# Reading an antibody interface on dihydroneopterin aldolase

An arginine, the second of an adjacent pair, marks a loop on the target, dihydroneopterin aldolase from Sphingomonadales. The surrounding site is mostly loops and mixes charged, polar and hydrophobic residues. The binder is an antibody Fv. Every complex here is a computed model, and every outcome is a prediction rather than a measurement.

Target: MVPDRLKVRQSRILLDSLDVMTDIGFHEFEVGNPQRLLVTVEIWLEDVAPPADDDHGSAWNYDFLRSEVVRIAQERRYNLQETLVHAIFDRVAASRGVKALRVRSVKPDIYPDAAGVGVEIASYSGRSPE

Starting Fv: VH: DVQLQESGPSLVKPSQTLSLTCSVTGDSSSSGYWSWIRKFPGNRLEYMGYVYYDGDAGYNPSLKSRISITRDTSKNQYYLDLNSVTTEDTATYYCANGGMDYWGQGTLVTVSA VL: DIVLTQSPATLSVTPGNSVSLSCRASQSVENYLHWYQQKSHESPRLLIKAKGSRASGIPSRFSGSGSGTDFTLSINSVETEDFGMYFCQQLLSLLKTFGGGTKLEIK

Predicted starting complex, target first:
Amino acid sequence: MVPDRLKVRQSRILLDSLDVMTDIGFHEFEVGNPQRLLVTVEIWLEDVAPPADDDHGSAWNYDFLRSEVVRIAQERRYNLQETLVHAIFDRVAASRGVKALRVRSVKPDIYPDAAGVGVEIASYSGRSPE
Amino acid sequence: DVQLQESGPSLVKPSQTLSLTCSVTGDSSSSGYWSWIRKFPGNRLEYMGYVYYDGDAGYNPSLKSRISITRDTSKNQYYLDLNSVTTEDTATYYCANGGMDYWGQGTLVTVSA
Amino acid sequence: DIVLTQSPATLSVTPGNSVSLSCRASQSVENYLHWYQQKSHESPRLLIKAKGSRASGIPSRFSGSGSGTDFTLSINSVETEDFGMYFCQQLLSLLKTFGGGTKLEIK
């Protein structure tokens, strides 16, 4: 039996730093010249209970998540990273079982002295949802 | 400067596959996606599709059952395959960069028995 | 899909006069519209870039205006080398559709 202080209280799905080429940016020279983005999506699940069985039907569909992020990022151009990140957020938020959501996009190649520059939005305050 | 050149057969028989190559030279620091476009005898332009640097491609819905666009980044070449051609596929075929400011010279492909 | 409708289909003009060519989109393309010139047996030549600036080397008699769904290419004081086909193209979607074109011909 698991002690109450050690019971699982959060369950999270993570798509971490997906590398995707995107036609993004508001400068004229950026139109038609895709840039590399690193997209992260974190989904906190409403159901934190362990799976009832070891069956893929009980698991979140990672392939769906990745496919939808790629589709949204590559079906049209965007001026701002914010617009893309909100589009991804809205698409994932429509899924069942999402308690909280965080979406981040980073341009890793803009500044030689920075790891990247980007935008992050979350459905919660602080470091993690409560 | 980027230079693009289309190459391939000028005559293809009906029901065969039309295969063309776009060779890109010059400023190879450009990254992005590459497009195929065709111009019919009546001066109508049709955007056929694109391929991203990473190999992902998108196609005009009117062609999606017959078209494939691929690339070989080591050769800086981009390929068009159009299956099951008819005489209505007779056109001048162009490749172009993502910004559409650089186009190849075009290659006329005639589909005839 | 985004459909671009160009009008008129043919425009006859005497050199020295000015003309305007129309391109209308079936839905907003914001300001991501290119204008091209194509003469017989040549590749299309970019005239007006998305966001409205002239492409490199394009004479100042060419200008583009409009946003959203309605766009205009203006040619002030048409010269004999300007005759040919003119196309618009949207770049909002990655399937970058073209208009049907306008033929500019000598009157």

Numbering runs sequentially along each chain, without an antibody scheme. Binder residues are labeled VH or VL, and unlabeled residues, such as that arginine, R77, belong to the target. Each mutant is made from and compared with the incumbent, the best design so far.

## VH G to Y at position 99

Changing G to Y at position 99 of VH is expected to hurt. This CDR-H3 glycine only grazes V31 and G32. The mutant cannot be placed reliably, so crowding by the ring is just a plausible explanation. The starting design remains the incumbent.

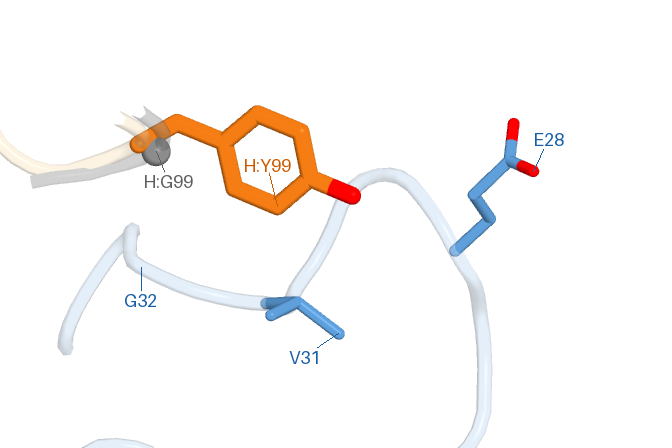
VH G to Y at position 99, with the old residue gray, the new one orange, and target E28, V31 and G32 blue. Throughout, dashed lines are the polar contacts of just the one model drawn; the discussion ignores those that don't recur across predictions.

## VL Y to D at position 32

The calculation favors Y to D at position 32 of VL. In CDR-L1, the tyrosine lies against R77 and hydrogen bonds to R77 and N79. Aspartate keeps the packing and forms a salt bridge with R77, suggesting that a complementary charge suits this spot.

Other shifts may contribute. VH Y50 gains a hydrogen bond to the Q74 backbone, VL E30 gains one to N79, and VL A50 settles against V31. Meanwhile, VL K51 loses its bond to the F26 backbone and VL L94 leaves Q74. This mutant becomes the incumbent.

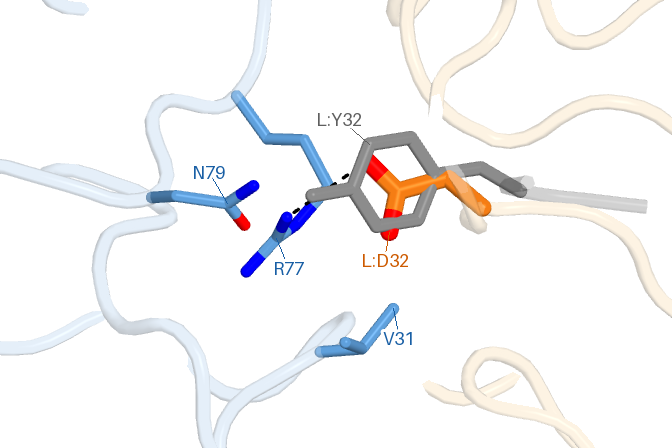
VL Y to D at position 32, with target V31, R77 and N79.

## VH G to Y at position 99, with VL D32 present

In this background, G to Y at position 99 of VH is strongly disfavored. The glycine still skims V31 and G32, and tyrosine again yields no dependable binding geometry. The new salt bridge apparently cannot compensate, and the incumbent stands.

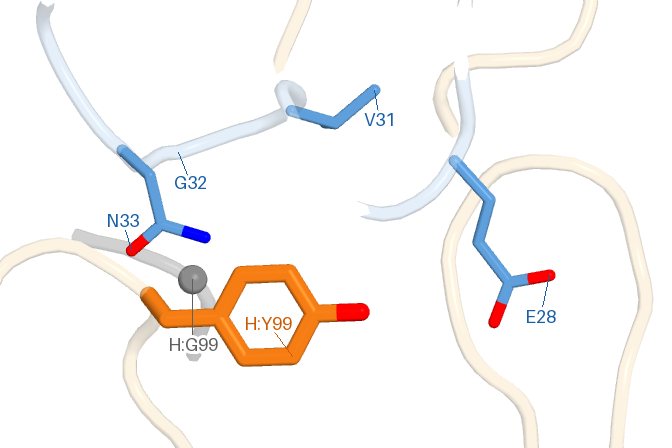
VH G to Y at position 99, with target E28, V31, G32 and N33.

## VL L to Y at position 91

Substituting L to Y at position 91 of VL is predicted to be very damaging, and is dropped. The CDR-L3 leucine lightly contacts V31 and R77. The mutant's contacts are uncertain, but a rigid, longer side chain may not fit beside them.

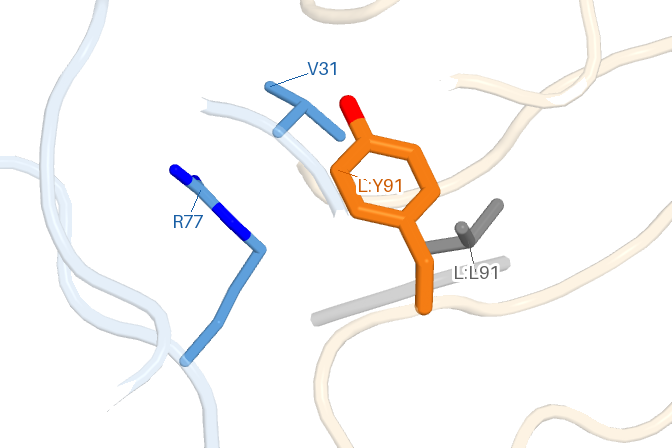
VL L to Y at position 91, with target V31 and R77.

## VH Y to M at position 33, Y to F at position 52, Y to S at position 53

Together, the VH substitutions Y to M at position 33, Y to F at position 52 and Y to S at position 53 are predicted to stabilize the complex. In CDR-H1, VH Y33 hydrogen bonds to D23 and rests against D23, G32 and P34, while methionine retains only P34. In CDR-H2, VH F52 preserves the tyrosine's packing with M21, P34 and Q74, so the hydroxyl seems dispensable. VH Y53 has no consistent partner, and serine just brushes M21.

Elsewhere, VH Y50 loses its Q74 hydrogen bond, VL K51 its F26 packing and VL L94 its E75 packing. These contacts do not explain the gain, and no single substitution can take credit. All three enter the incumbent.

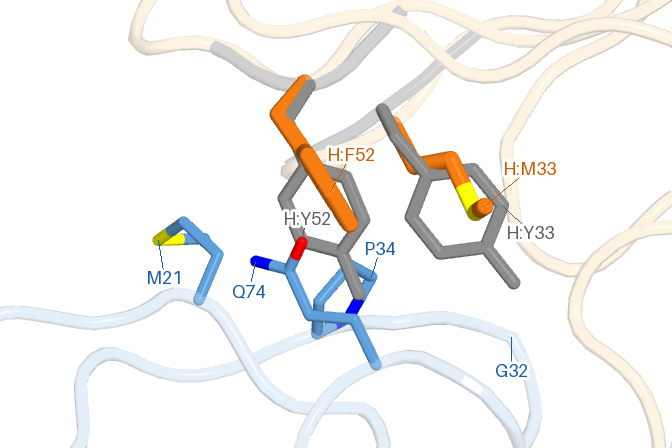
VH Y to F at position 52 and Y to M at position 33, with target M21, G32, P34 and Q74.

## VH G to S at position 99; VL A to K at position 50, L to G at position 91

Combining VH G to S at position 99 with VL A to K at position 50 and L to G at position 91 is expected to hurt badly. In the incumbent, which is retained, VL A50 and VL L91 both press against V31, while VH G99 skims V31 through N33. The mutant has no trustworthy model, but adding a charge and removing a leucine could spoil this hydrophobic patch.

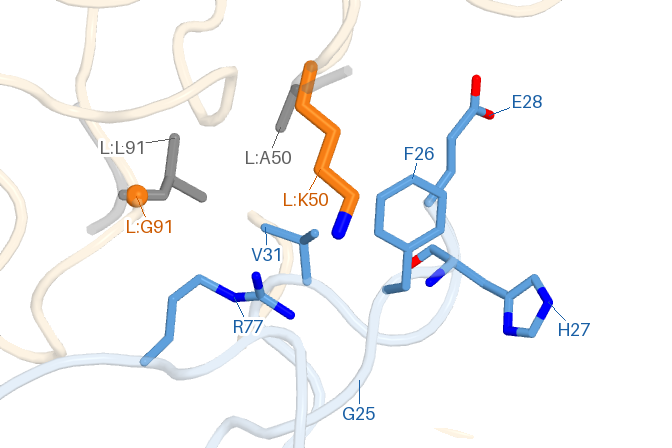
VL A to K at position 50 and L to G at position 91, with target residues including E28, V31 and R77.

## VL A to G at position 50

The substitution A to G at position 50 of VL is disfavored by the calculation and is not kept. Without its methyl group, this CDR-L2 residue loses V31 and makes only glancing contact with E28. Neighboring VL K51 also gives up its E28 packing, its N79 hydrogen bond and its proximity to R77. Alanine may therefore both cover the valine and steady the loop.

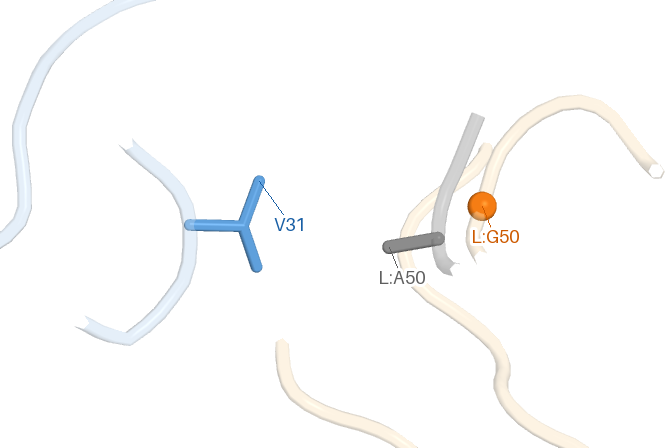
VL A to G at position 50, with target V31.

## VH G to Q at position 98, G to S at position 99; VL L to W at position 92

A mutant with VH G to Q at position 98, VH G to S at position 99 and VL L to W at position 92 is predicted to destabilize the complex greatly. Both glycines lie near G32 and N33, and VL L92 forms a main-chain hydrogen bond with R77. Added bulk might obstruct these close approaches, though no reliable structure shows how. The incumbent is unchanged.

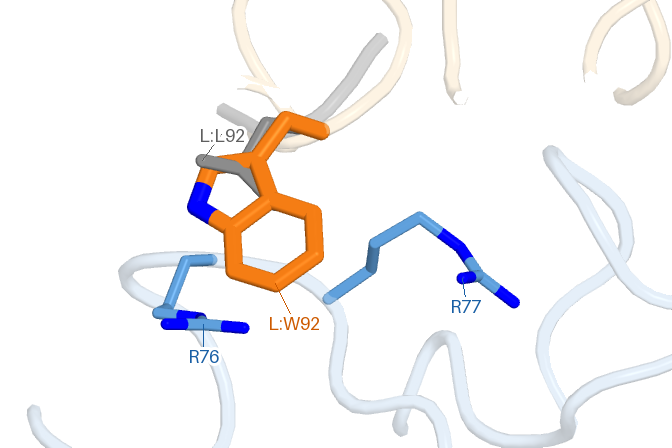
VL L to W at position 92, with target R76 and R77.

## VL S to D at position 93

The calculation strongly disfavors S to D at position 93 of VL, so serine stays. It sits in CDR-L3 at the edge of E75 and R76. Repulsion from E75 could outweigh attraction to R76, but the aspartate's placement is unresolved.

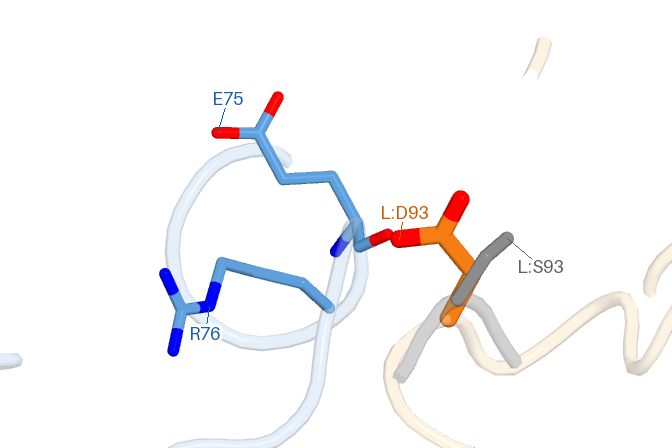
VL S to D at position 93, with target E75 and R76.

## VL K to S at position 51

Changing K to S at position 51 of VL is predicted to be highly damaging. Although this lysine sits near the like-charged R77, it also lies along E28 and hydrogen bonds to N79. Serine is probably too short to do either, though the mutant's geometry is uncertain. Lysine is retained.

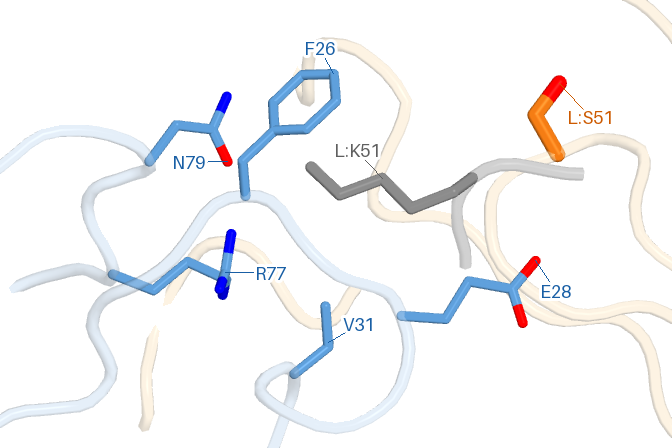
VL K to S at position 51, with target residues including E28, R77 and N79.

## VL A to W at position 50

The mutant with A to W at position 50 of VL is heavily disfavored and is set aside. Alanine fits against V31, whereas tryptophan gives no convincing arrangement. Read alongside the glycine result, this suggests a space suited to a small side chain.

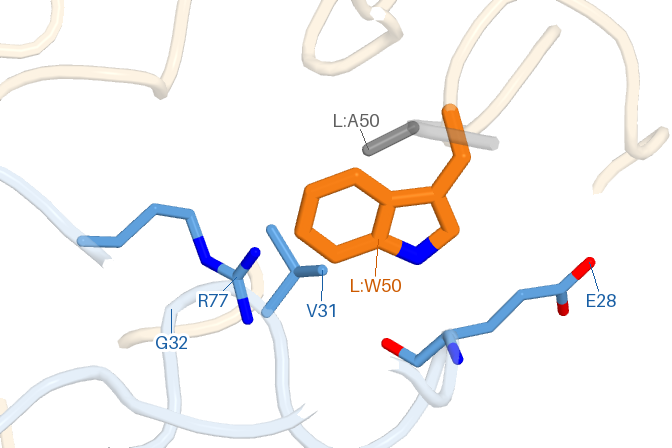
VL A to W at position 50, with target E28, V31, G32 and R77.

## VL L to E at position 94

Substituting L to E at position 94 of VL is predicted to be tolerated, with essentially no change. Leucine contacts Q74 and R76, while glutamate instead lies against E75 and makes a main-chain hydrogen bond with it. VH D54 also gains packing with M21, and VH D56 a hydrogen bond to Q74. Gains and losses seem to cancel, and the incumbent keeps leucine.

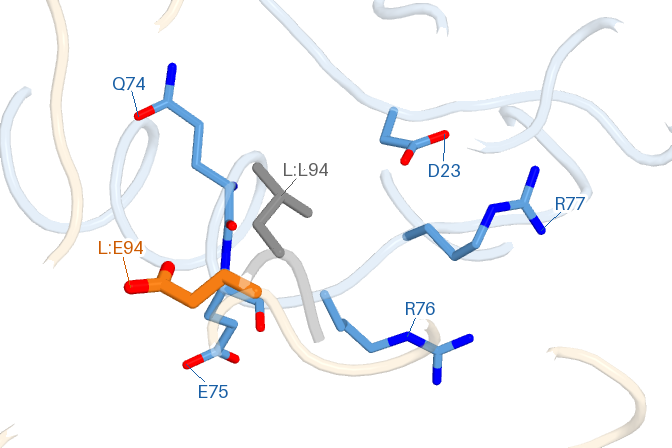
VL L to E at position 94, with target residues including Q74, E75 and R76.

## VH G to N at position 98; VL K to V at position 51, S to F at position 53

Joining VH G to N at position 98 with VL K to V at position 51 and S to F at position 53 is expected to hurt severely. VH G98 borders G32 and N33, VL K51 hydrogen bonds to N79, and VL S53 to E28. Valine and phenylalanine side chains cannot supply those bonds, but without a dependable model the cause remains open. None is carried forward.

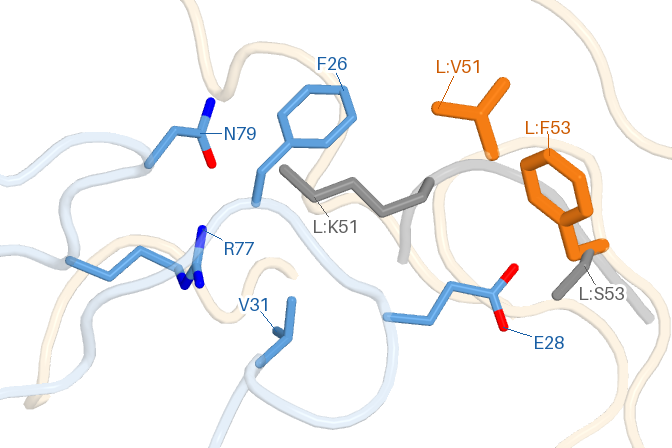
VL K to V at position 51 and S to F at position 53, with target residues including F26, E28 and N79.

## VH G to Q at position 98

Alone, G to Q at position 98 of VH is predicted to be strongly destabilizing, so glycine stays. It makes only faint contact with G32 and N33, and the mutant finds no well-defined position. CDR-H3 may need glycine's small size or backbone freedom here.

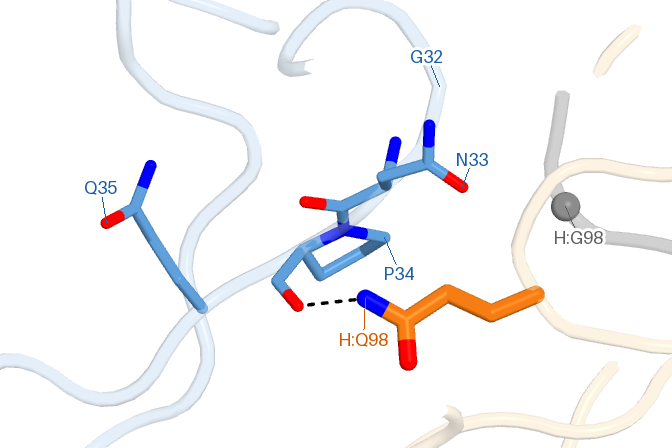
VH G to Q at position 98, with target G32, N33, P34 and Q35.

## VH D to S at position 56

Changing D to S at position 56 of VH is predicted to be advantageous. The CDR-H2 aspartate has no lasting target contact, and serine merely brushes Q74. Removing an unpaired charge at the rim may help, but the contacts explain little. This mutant becomes the incumbent.

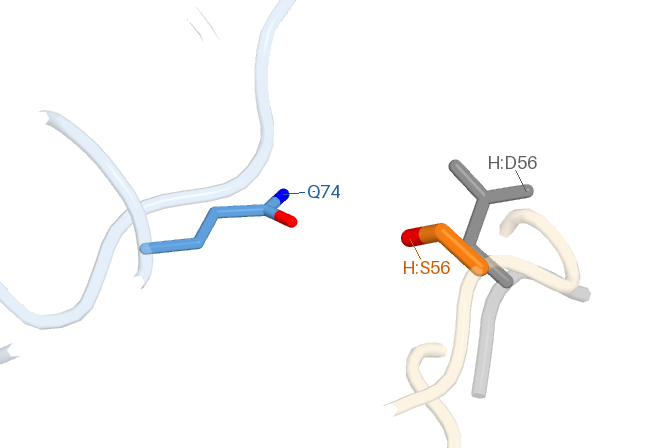
VH D to S at position 56, with target Q74.

## VL D to G at position 32, K to D at position 51, L to R at position 91

The VL combination of D to G at position 32, K to D at position 51 and L to R at position 91 is strongly disfavored by the calculation. It removes the salt-bridge partner of R77, puts an acid where lysine meets E28 and N79, and replaces the leucine against V31 with a charged residue. Any of these could matter, and the mutant cannot be modeled with confidence. The incumbent holds.

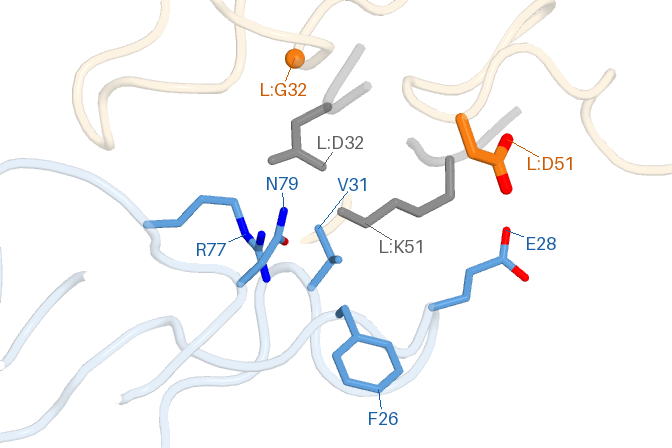
VL K to D at position 51 and D to G at position 32, with target residues including E28, R77 and N79.

## What this target wants from a binder

The best design carries VL D32 with VH M33, F52, S53 and S56. The calculation favors it greatly over the start, with moderate confidence in the modeled interface.

Final Fv: VH: DVQLQESGPSLVKPSQTLSLTCSVTGDSSSSGMWSWIRKFPGNRLEYMGYVFSDGSAGYNPSLKSRISITRDTSKNQYYLDLNSVTTEDTATYYCANGGMDYWGQGTLVTVSA VL: DIVLTQSPATLSVTPGNSVSLSCRASQSVENDLHWYQQKSHESPRLLIKAKGSRASGIPSRFSGSGSGTDFTLSINSVETEDFGMYFCQQLLSLLKTFGGGTKLEIK

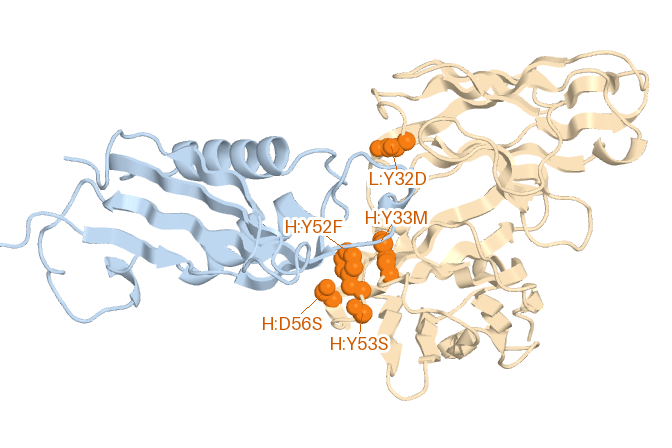
The final complex, with the target pale blue, the binder pale orange and side chains that differ from the start as orange spheres.

The predictions favor precisely placed charges: VL D32 against R77, VL E30 against R76 and VL K49 against E28. Hydrogen bonds from VL K51 to N79, VL S53 to E28 and the VL L92 backbone to R77 complete this polar region.

They also favor fitted nonpolar side chains. V31 takes the small VL A50 and the aliphatic VL L91, P34 takes VH M33, and the ring of VH F52 spans P34 and M21. At the rim, serine is preferred to aspartate at VH position 56, while VL position 94 accepts leucine or glutamate.

Glycine is favored at VH positions 98 and 99, the latter forming a backbone hydrogen bond with G32 in the final model. The predictions argue against enlarging these glycines, resizing VL A50, replacing VL L91 with tyrosine, shortening VL K51 or placing an acid at VL position 93.